# Tuning a nanobody against a flavobacterial sorting-domain protein, swap by swap

The target was a secretion system C-terminal sorting domain-containing protein from Flavobacteriia, possibly just one domain of it: MFESTVGSTLATNDFNTPEMGISFYPNPIQKDLNLQSTAIELSKNVTYYISDTTGKIVKKGNVKNKTIDVENLNSGVYFIHLNIDGKKQNFKFIKN

The binder was a 121-residue nanobody that started as: QVQLVESGGGLVQAGGSLRLSCTASGYTSGIGIMAWYRQAPGKERELVAAIDRGGDTYYADSVKGRFTISRDNTKNTVSLQMDSLKPEDTAVYYCNAERFVSPAGKMYDFWGQGTQVTVSS

A model of the two together, with the target as the first chain:
């Protein structure tokens, strides 16, 4: 789970919003990150970017068929950033 | 811990341009990704663009070719140049910064208060 921290100014804090209905498999991942979510199935445009632990963007695009191909990523820890139904959803995953 | 201050919003006619700016202050060590989101009246907040420290970018399809995100790492400032504006670009635009704690693999994100952009016909 990612933590969200509100800055010193007034901001919308999504910390208390559950991450319900969104999961992925497998973890660790060898090739395909598979998303499970009713929200993704109902959304017309689900976009993402993936970053490494230093914040470098290593992959980006649109989610097609609830699948993201991560085969070409080096082994390690990554964050995937999704925009689904107005919510920012971030997940940590492990690539083998 | 991190404060984000946006500027540059306003009223502009369709076809016009605006440049948004956002400066991060406070504990800015480890800010790896800065981004712009927007939320139009009655709609969900959506990612518009993101940029990492190396200058790699992401754009939503709806703004690709019209908007340009850029970043000044020495000033901890992210900008969004918005050209060829359309009425559907009307929204509150929010600055977002993501601070990464390596190698622990933790990420924290921070949000500004937002700046209004209104594009009239």
């Amino acid at each position: 789970m990612f933590e969200s921290t509100v800055g010193s100014t007034l901001a919308t804090n999504d910390f208390n919003t559950p991450e319900m209905g969104i999961s992925f498999y497998p973890n660790p991942i060898q090739k395909d990150l598979n998303l499970q979510s009713t929200a993704i199935e109902l959304s017309k445009n689900v976009t993402y970017y993936i970053s490494d632990t230093t914040g470098k963007i290593v992959k980006k695009g649109n989610v097609k068929n609830k699948t993201i191909d991560v085969e070409n990523l080096n082994s390690g820890v990554y964050f995937i950033h999704l925009n689904i139904d107005g919510k920012k959803q971030n997940f940590k995953f492990i690539k083998n | 811990q991190v404060q984000l201050v946006e500027s540059g919003g306003g009223l502009v006619q369709a076809g016009g341009s605006l440049r948004l700016s956002c400066t991060a202050s406070g504990y800015t060590s480890g800010i790896g990704i800065m981004a712009w989101y927007r939320q139009a009246p009655g709609k969900e907040r959506e990612l518009v663009a993101a940029i990492d420290r190396g200058g790699d970018t992401y754009y939503a399809d709806s703004v690709k070719g019209r908007f340009t995100i850029s970043r000044d790492n020495t000033k901890n400032t992210v900008s969004l140049q918005m050209d060829s504006l359309k009425p559907e670009d009307t929204a509150v635009y929010y600055c977002n910064a993501e601070r990464f704690v390596s190698p622990a693999g933790k990420m924290y994100d921070f949000w500004g208060q937002g700046t209004q952009v209104t594009v009239s016909s």

The site was a face of the target's strands, carrying Y49, F79, H81 and the lysines K60, K88 and K92, bordered by a loop running from D52 to I57. The nanobody met it with all three CDR loops and some framework. Residues are numbered sequentially along each chain, with no antibody scheme.

Every structure and effect described here came from computation, and none from experiment. Each step was compared with the parent sequence, meaning the best design up to that point.

## Step 1: Y108S

The binder's Y108, in CDR3, rested against the target's E3. What Y108S did, basically, was leave predicted binding as it was, so the parent stayed.

Serine found no steady partner, and the pose shifted, trading some contacts for others. The tyrosine's contact appeared dispensable.

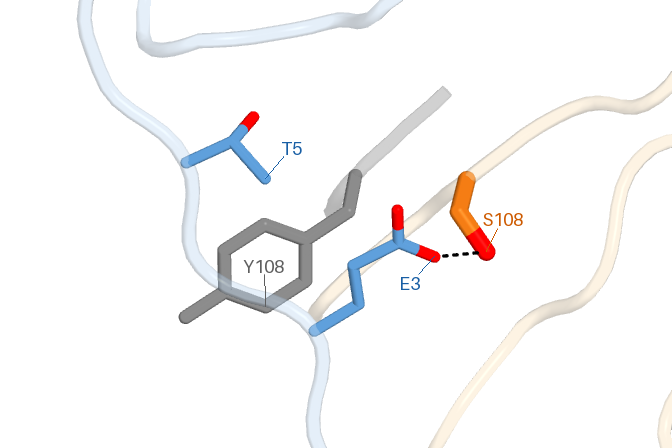
Y108S near the target's E3 and T5, with the old side chain in gray, the new one in orange and target residues in blue. These views use one predicted model apiece and draw its polar contacts as dashes; the text follows the consensus of the predictions, so the two can differ.

## Step 2: Y58F

In CDR2, Y58 lay against the target's T47 and K60 and hydrogen-bonded to T47. When Y58F was applied, predicted binding went up, and this became the parent sequence.

Phenylalanine kept the packing and gave up the hydrogen bond. Perhaps that bond had not repaid the cost of pulling the hydroxyl out of water.

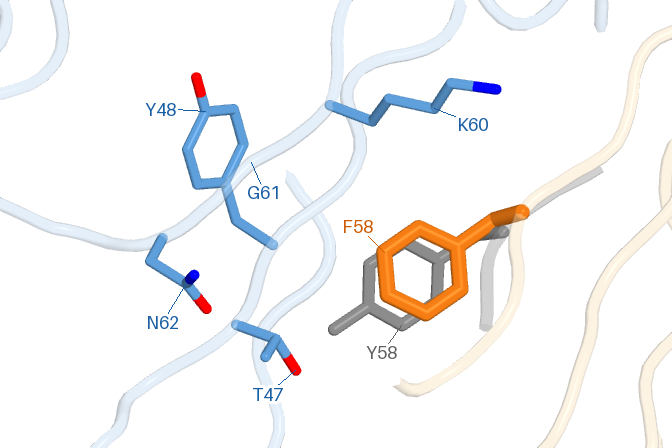
Y58F beside the target's T47, Y48 and K60.

## Step 3: F100V

The CDR3 residue F100 covered the target's S51, T53, T54, G55 and F79. With F100V applied, modelled binding was reduced, and the swap was dropped.

Valine reached only T53 and F79, and the binder's E98 lost its hydrogen bond to the target's Y49. A short, branched side chain probably could not span this patch.

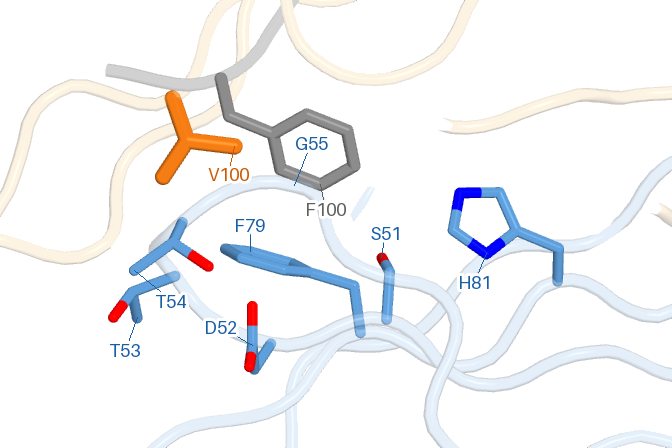
F100V among the target's S51, T53, T54, G55 and F79.

## Step 4: Y27G/R99P

Neither Y27 in CDR1 nor R99 in CDR3 had a steady contact with the target. Y27G/R99P was likely a major setback and was discarded.

No reliable pose emerged. Glycine loosens a backbone and proline restricts it, so either could have disturbed a binding loop, but their effects could not be separated.

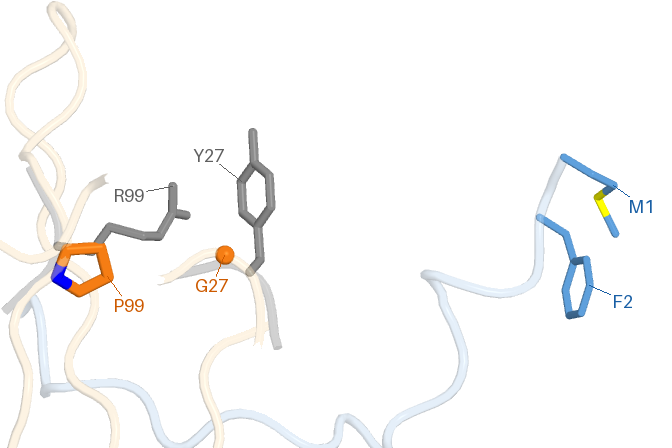
Y27G/R99P with the target's M1 and F2.

## Step 5: F100L

This swap returned to the binder's F100, lying across the target's S51, T53 to G55 and F79. What F100L did was cut predicted binding sharply, so phenylalanine stayed.

Leucine touched T53 and T54 but missed F79, and the binder's G105 lost its backbone hydrogen bond to the target's K92. Together with valine, this suggested that the patch preferred a broad, flat ring to an aliphatic group.

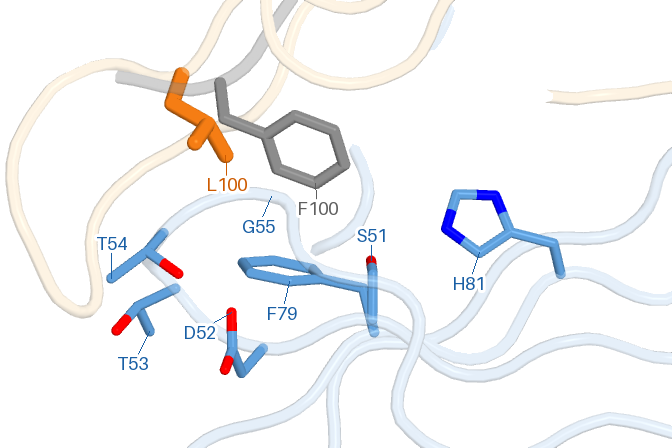
F100L among the target's S51, T53, T54, G55 and F79.

## Step 6: D56V/F110L

The CDR2 residue D56 just grazed the target's I57, while F110 in CDR3 had no lasting contact. When D56V/F110L was applied, computed binding fell steeply, and neither swap was kept.

Valine settled against I57, and leucine stayed clear of the target. Elsewhere, hydrogen bonds from the binder's N96 and G105 to the target's K88 and K92 disappeared. This step alone could not divide the blame.

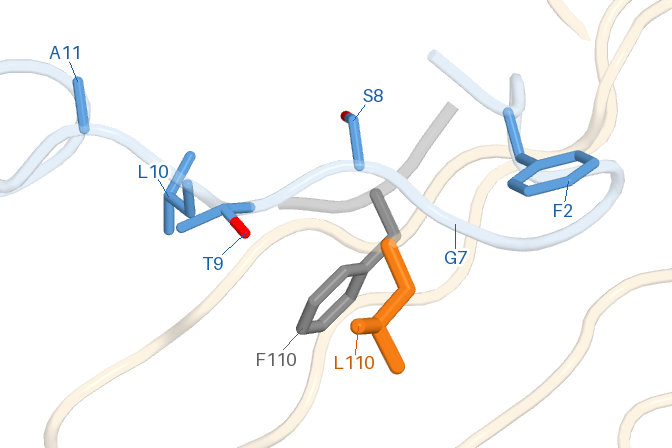
The F110L swap, with the target's F2, T9, L10 and A11.

## Step 7: D52G

The binder's D52, in CDR2, sat against the target's K56 and I57 and hydrogen-bonded to the I57 backbone. With D52G applied, predicted binding was greatly reduced, and the parent stood.

Glycine only brushed the target's G55 and I57, and the binder's F100 lost touch with T54 and G55. The aspartate seemed to anchor this target loop, helping CDR3 lie against it too.

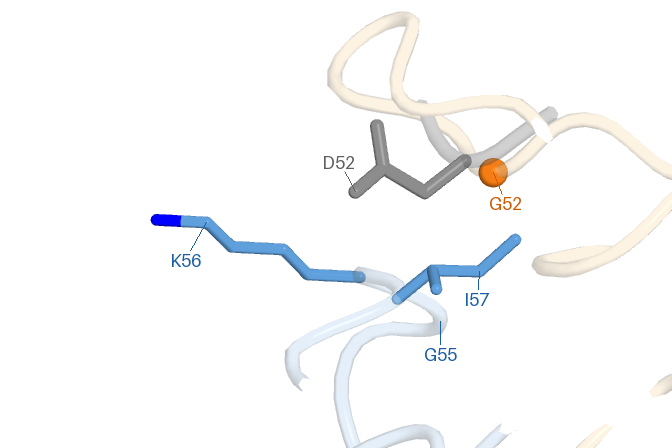
D52G next to the target's G55, K56 and I57.

## Step 8: F110L

Here the binder's F110, which had no steady target partner, was changed alone. F110L was likely a setback and was not retained.

Leucine made no stable contact either, yet the binder's N96 and D109 lost hydrogen bonds to the target's K88 and N90. The ring may have braced CDR3 from within. The predicted loss was smaller than in step 6, hinting that D56V had added a cost there.

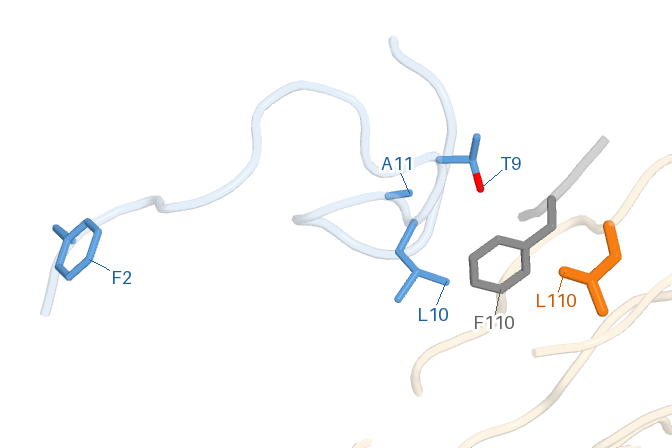
F110L with the target's F2, T9, L10 and A11.

## Step 9: G32R

In CDR1, G32 made only glancing contact with the target's T54 and G55. What G32R did was lower predicted binding, so glycine remained.

Arginine packed against both residues, but the binder's F100 lost T54, and G105 lost its bond to the target's K92. The long side chain may have crowded CDR3 out of place.

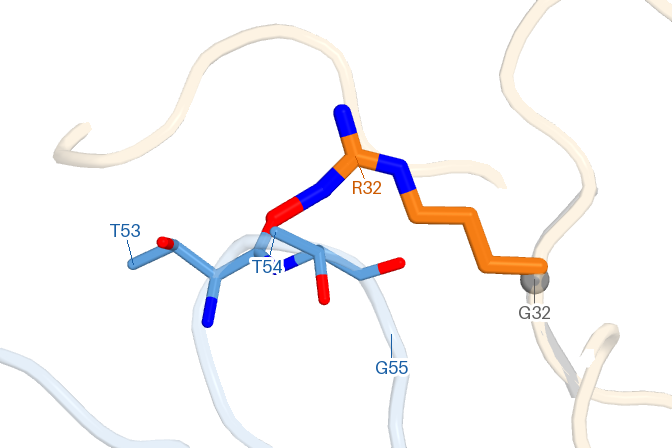
G32R beside the target's T53, T54 and G55.

## Step 10: G32P

The same binder glycine, at the fringe of the target's T54 and G55, was next changed to proline. When G32P was applied, modelled binding dropped a long way, and the swap was rejected.

The complex had no dependable pose. Since both replacements fared worse, this position may have needed glycine's small size or its backbone freedom.

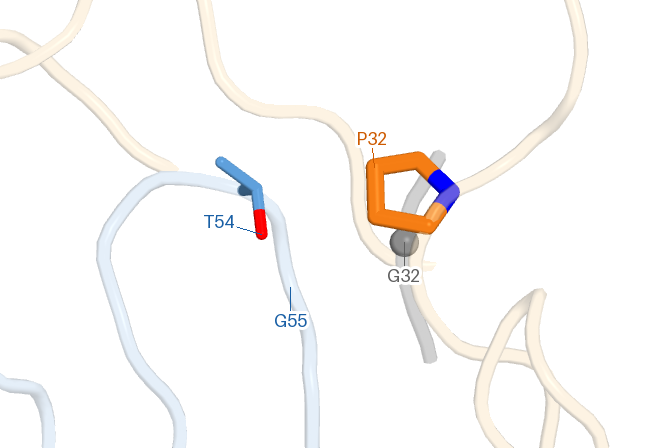
G32P beside the target's T54 and G55.

## Step 11: I33Y/E98M

I33 in CDR1 nestled against the target's Y49, G55 and I57. E98 in CDR3 hydrogen-bonded to the target's Y49 and H81 and formed a salt bridge with K88. With I33Y/E98M applied, predicted binding was severely weakened, and the pair was set aside.

No convincing pose was found. Tyrosine may have been too bulky, and methionine could not reproduce glutamate's polar network, but neither swap was tested alone.

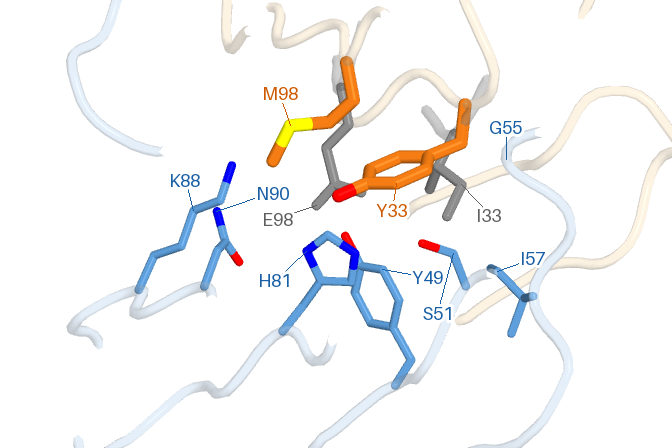
I33Y/E98M among the target's Y49, G55, I57, H81 and K88.

## Step 12: Y27L

The binder's Y27, in CDR1, had no regular contact with the target. Y27L was likely a wash, and the parent was unchanged.

Leucine also stayed off the interface, although the binder's S102 gained a hydrogen bond to the target's T53 backbone. An aromatic ring seemed unnecessary here.

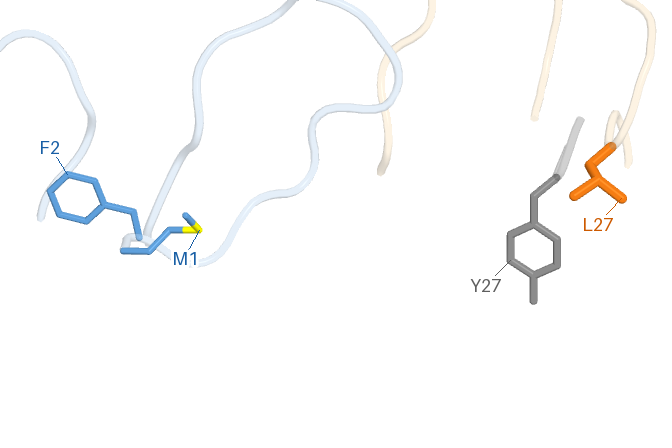
Y27L with the target's M1 and F2.

## Step 13: F100Y/G105Q

In CDR3, F100 spanned the target's S51, T53 to G55 and F79, while G105 bonded through its backbone to K92. What F100Y/G105Q did was boost predicted binding, and both swaps entered the parent sequence.

Tyrosine preserved the ring's packing and added a hydrogen bond to S51. Glutamine kept the K92 bond and reached the target's T53 and V77. Each plausibly helped by extending an existing fit, though their shares were unknown.

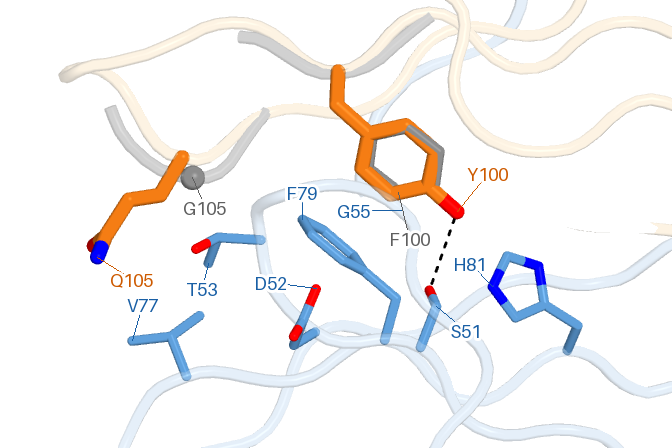
F100Y/G105Q among the target's S51, T53, V77 and F79.

## Step 14: D56Q

The binder's D56 lightly touched the target's K56 and I57. When D56Q was applied, computed binding went down, so aspartate was retained.

Glutamine packed against I57, and the contacts did not explain the loss. Like valine earlier, however, it removed a negative charge near the target's K56 and K60, which may have mattered more than the packing.

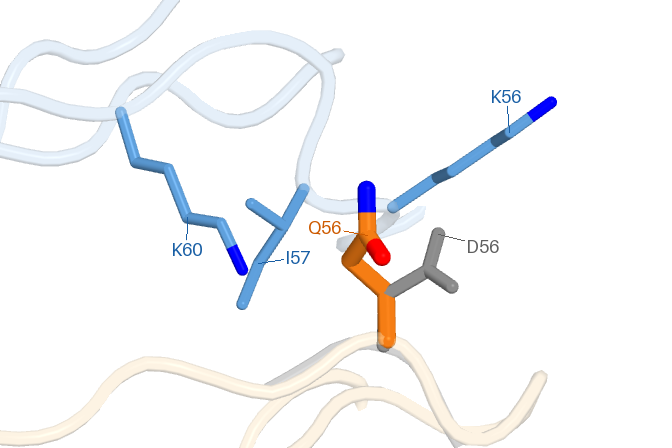
D56Q near the target's K56, I57 and K60.

## Step 15: I33V

The CDR1 residue I33 touched the target's Y49, G55 and I57. With I33V applied, predicted binding was roughly maintained, and the parent kept isoleucine.

Valine held Y49 and I57 but lost G55. The pose shifted, and the binder's Y100 slipped off the target's T54. A slightly smaller hydrophobic group apparently sufficed.

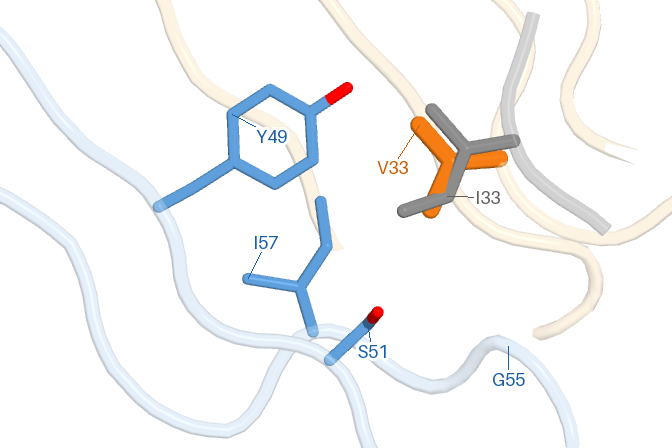
I33V among the target's Y49, S51, G55 and I57.

## Step 16: F58L

The binder's F58, in CDR2, leaned on the target's T47 and K60. F58L was likely an improvement, and it joined the parent sequence.

Leucine kept those partners and added the target's Y49, while the binder's D56 formed a salt bridge with K60. The more compact side chain may have fitted this spot better and let the charges meet.

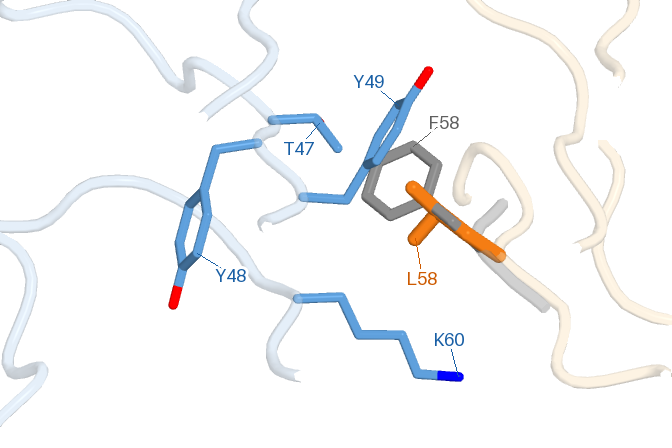
F58L beside the target's T47, Y49 and K60.

## Step 17: L58Y/D109T

L58 in CDR2 packed against the target's T47, Y49 and K60. D109 in CDR3 formed a salt bridge with the target's K88 and a hydrogen bond with N90. What L58Y/D109T did was reduce predicted binding heavily, and it was not carried forward.

The pose moved. Tyrosine bonded to T47 but left K60, which also lost its salt bridge with the binder's D56. Threonine merely skimmed the target's E3 and S4. Losing charge pairs at both lysines probably hurt, though neither swap could take sole blame.

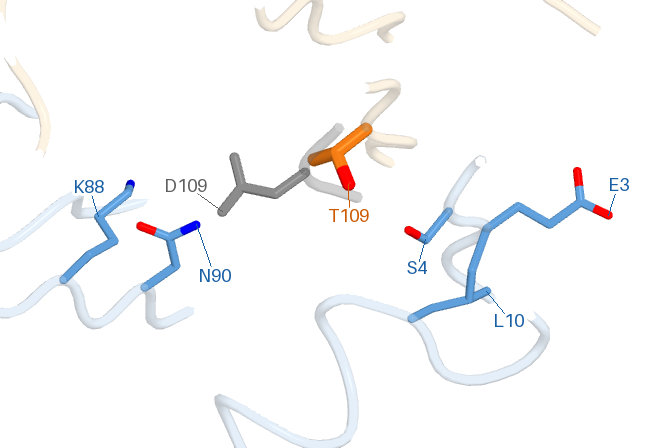
The D109T swap, with the target's E3, S4, K88 and N90.

## Step 18: E98F/Y100H

In CDR3, E98 linked the target's Y49, H81 and K88. Y100 covered the target's S51, T53 to G55 and F79, with hydrogen bonds to S51 and H81. When E98F/Y100H was applied, modelled binding declined, and the parent stayed.

In a shifted pose, phenylalanine lay against F79, H81 and N90. Histidine bonded to the T53 backbone and packed only against T53 and F79. The new contacts seemingly did not make up for the lost polar network and narrower coverage, but the swaps were not separated.

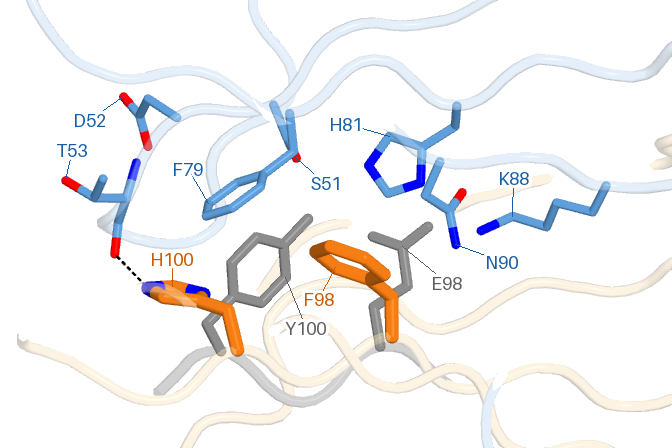
E98F/Y100H near the target's S51, T53, F79, H81 and K88, with the old binder laid onto the new pose.

## What this target wants from a binder

The best design came from step 16 and carried Y58L/F100Y/G105Q: QVQLVESGGGLVQAGGSLRLSCTASGYTSGIGIMAWYRQAPGKERELVAAIDRGGDTLYADSVKGRFTISRDNTKNTVSLQMDSLKPEDTAVYYCNAERYVSPAQKMYDFWGQGTQVTVSS

Its modelled interface was confident, and it was predicted to bind far better than the starting nanobody.

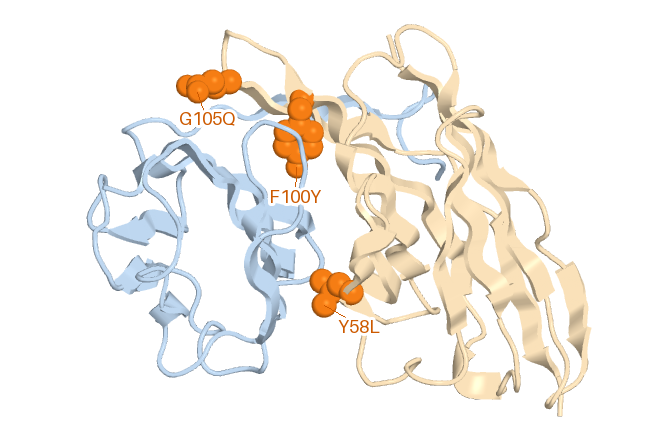
The whole final complex, with the target in pale blue, the binder in pale orange and side chains that differ from the start as orange spheres.

The predictions favored a broad aromatic ring at binder position 100, covering the target's S51, T53 to G55 and F79. Tyrosine there, paired with glutamine at 105, did best. Around the target's Y49, they favored modest hydrophobic side chains: isoleucine or valine at binder position 33, and leucine at 58 ahead of phenylalanine or tyrosine.

Acidic binder residues carried much of the rest. D52 held the target's I57 backbone, D56 paired with K60, and E98 and D109 shared K88. The case for those last two was less direct, because they were changed only alongside other swaps.

The predictions argued against removing those acids, putting valine or leucine at binder position 100, placing arginine or proline at 32, or shrinking F110 to leucine, even though it sat off the interface. Binder positions 27 and 108 tolerated leucine and serine, respectively, with no predicted gain.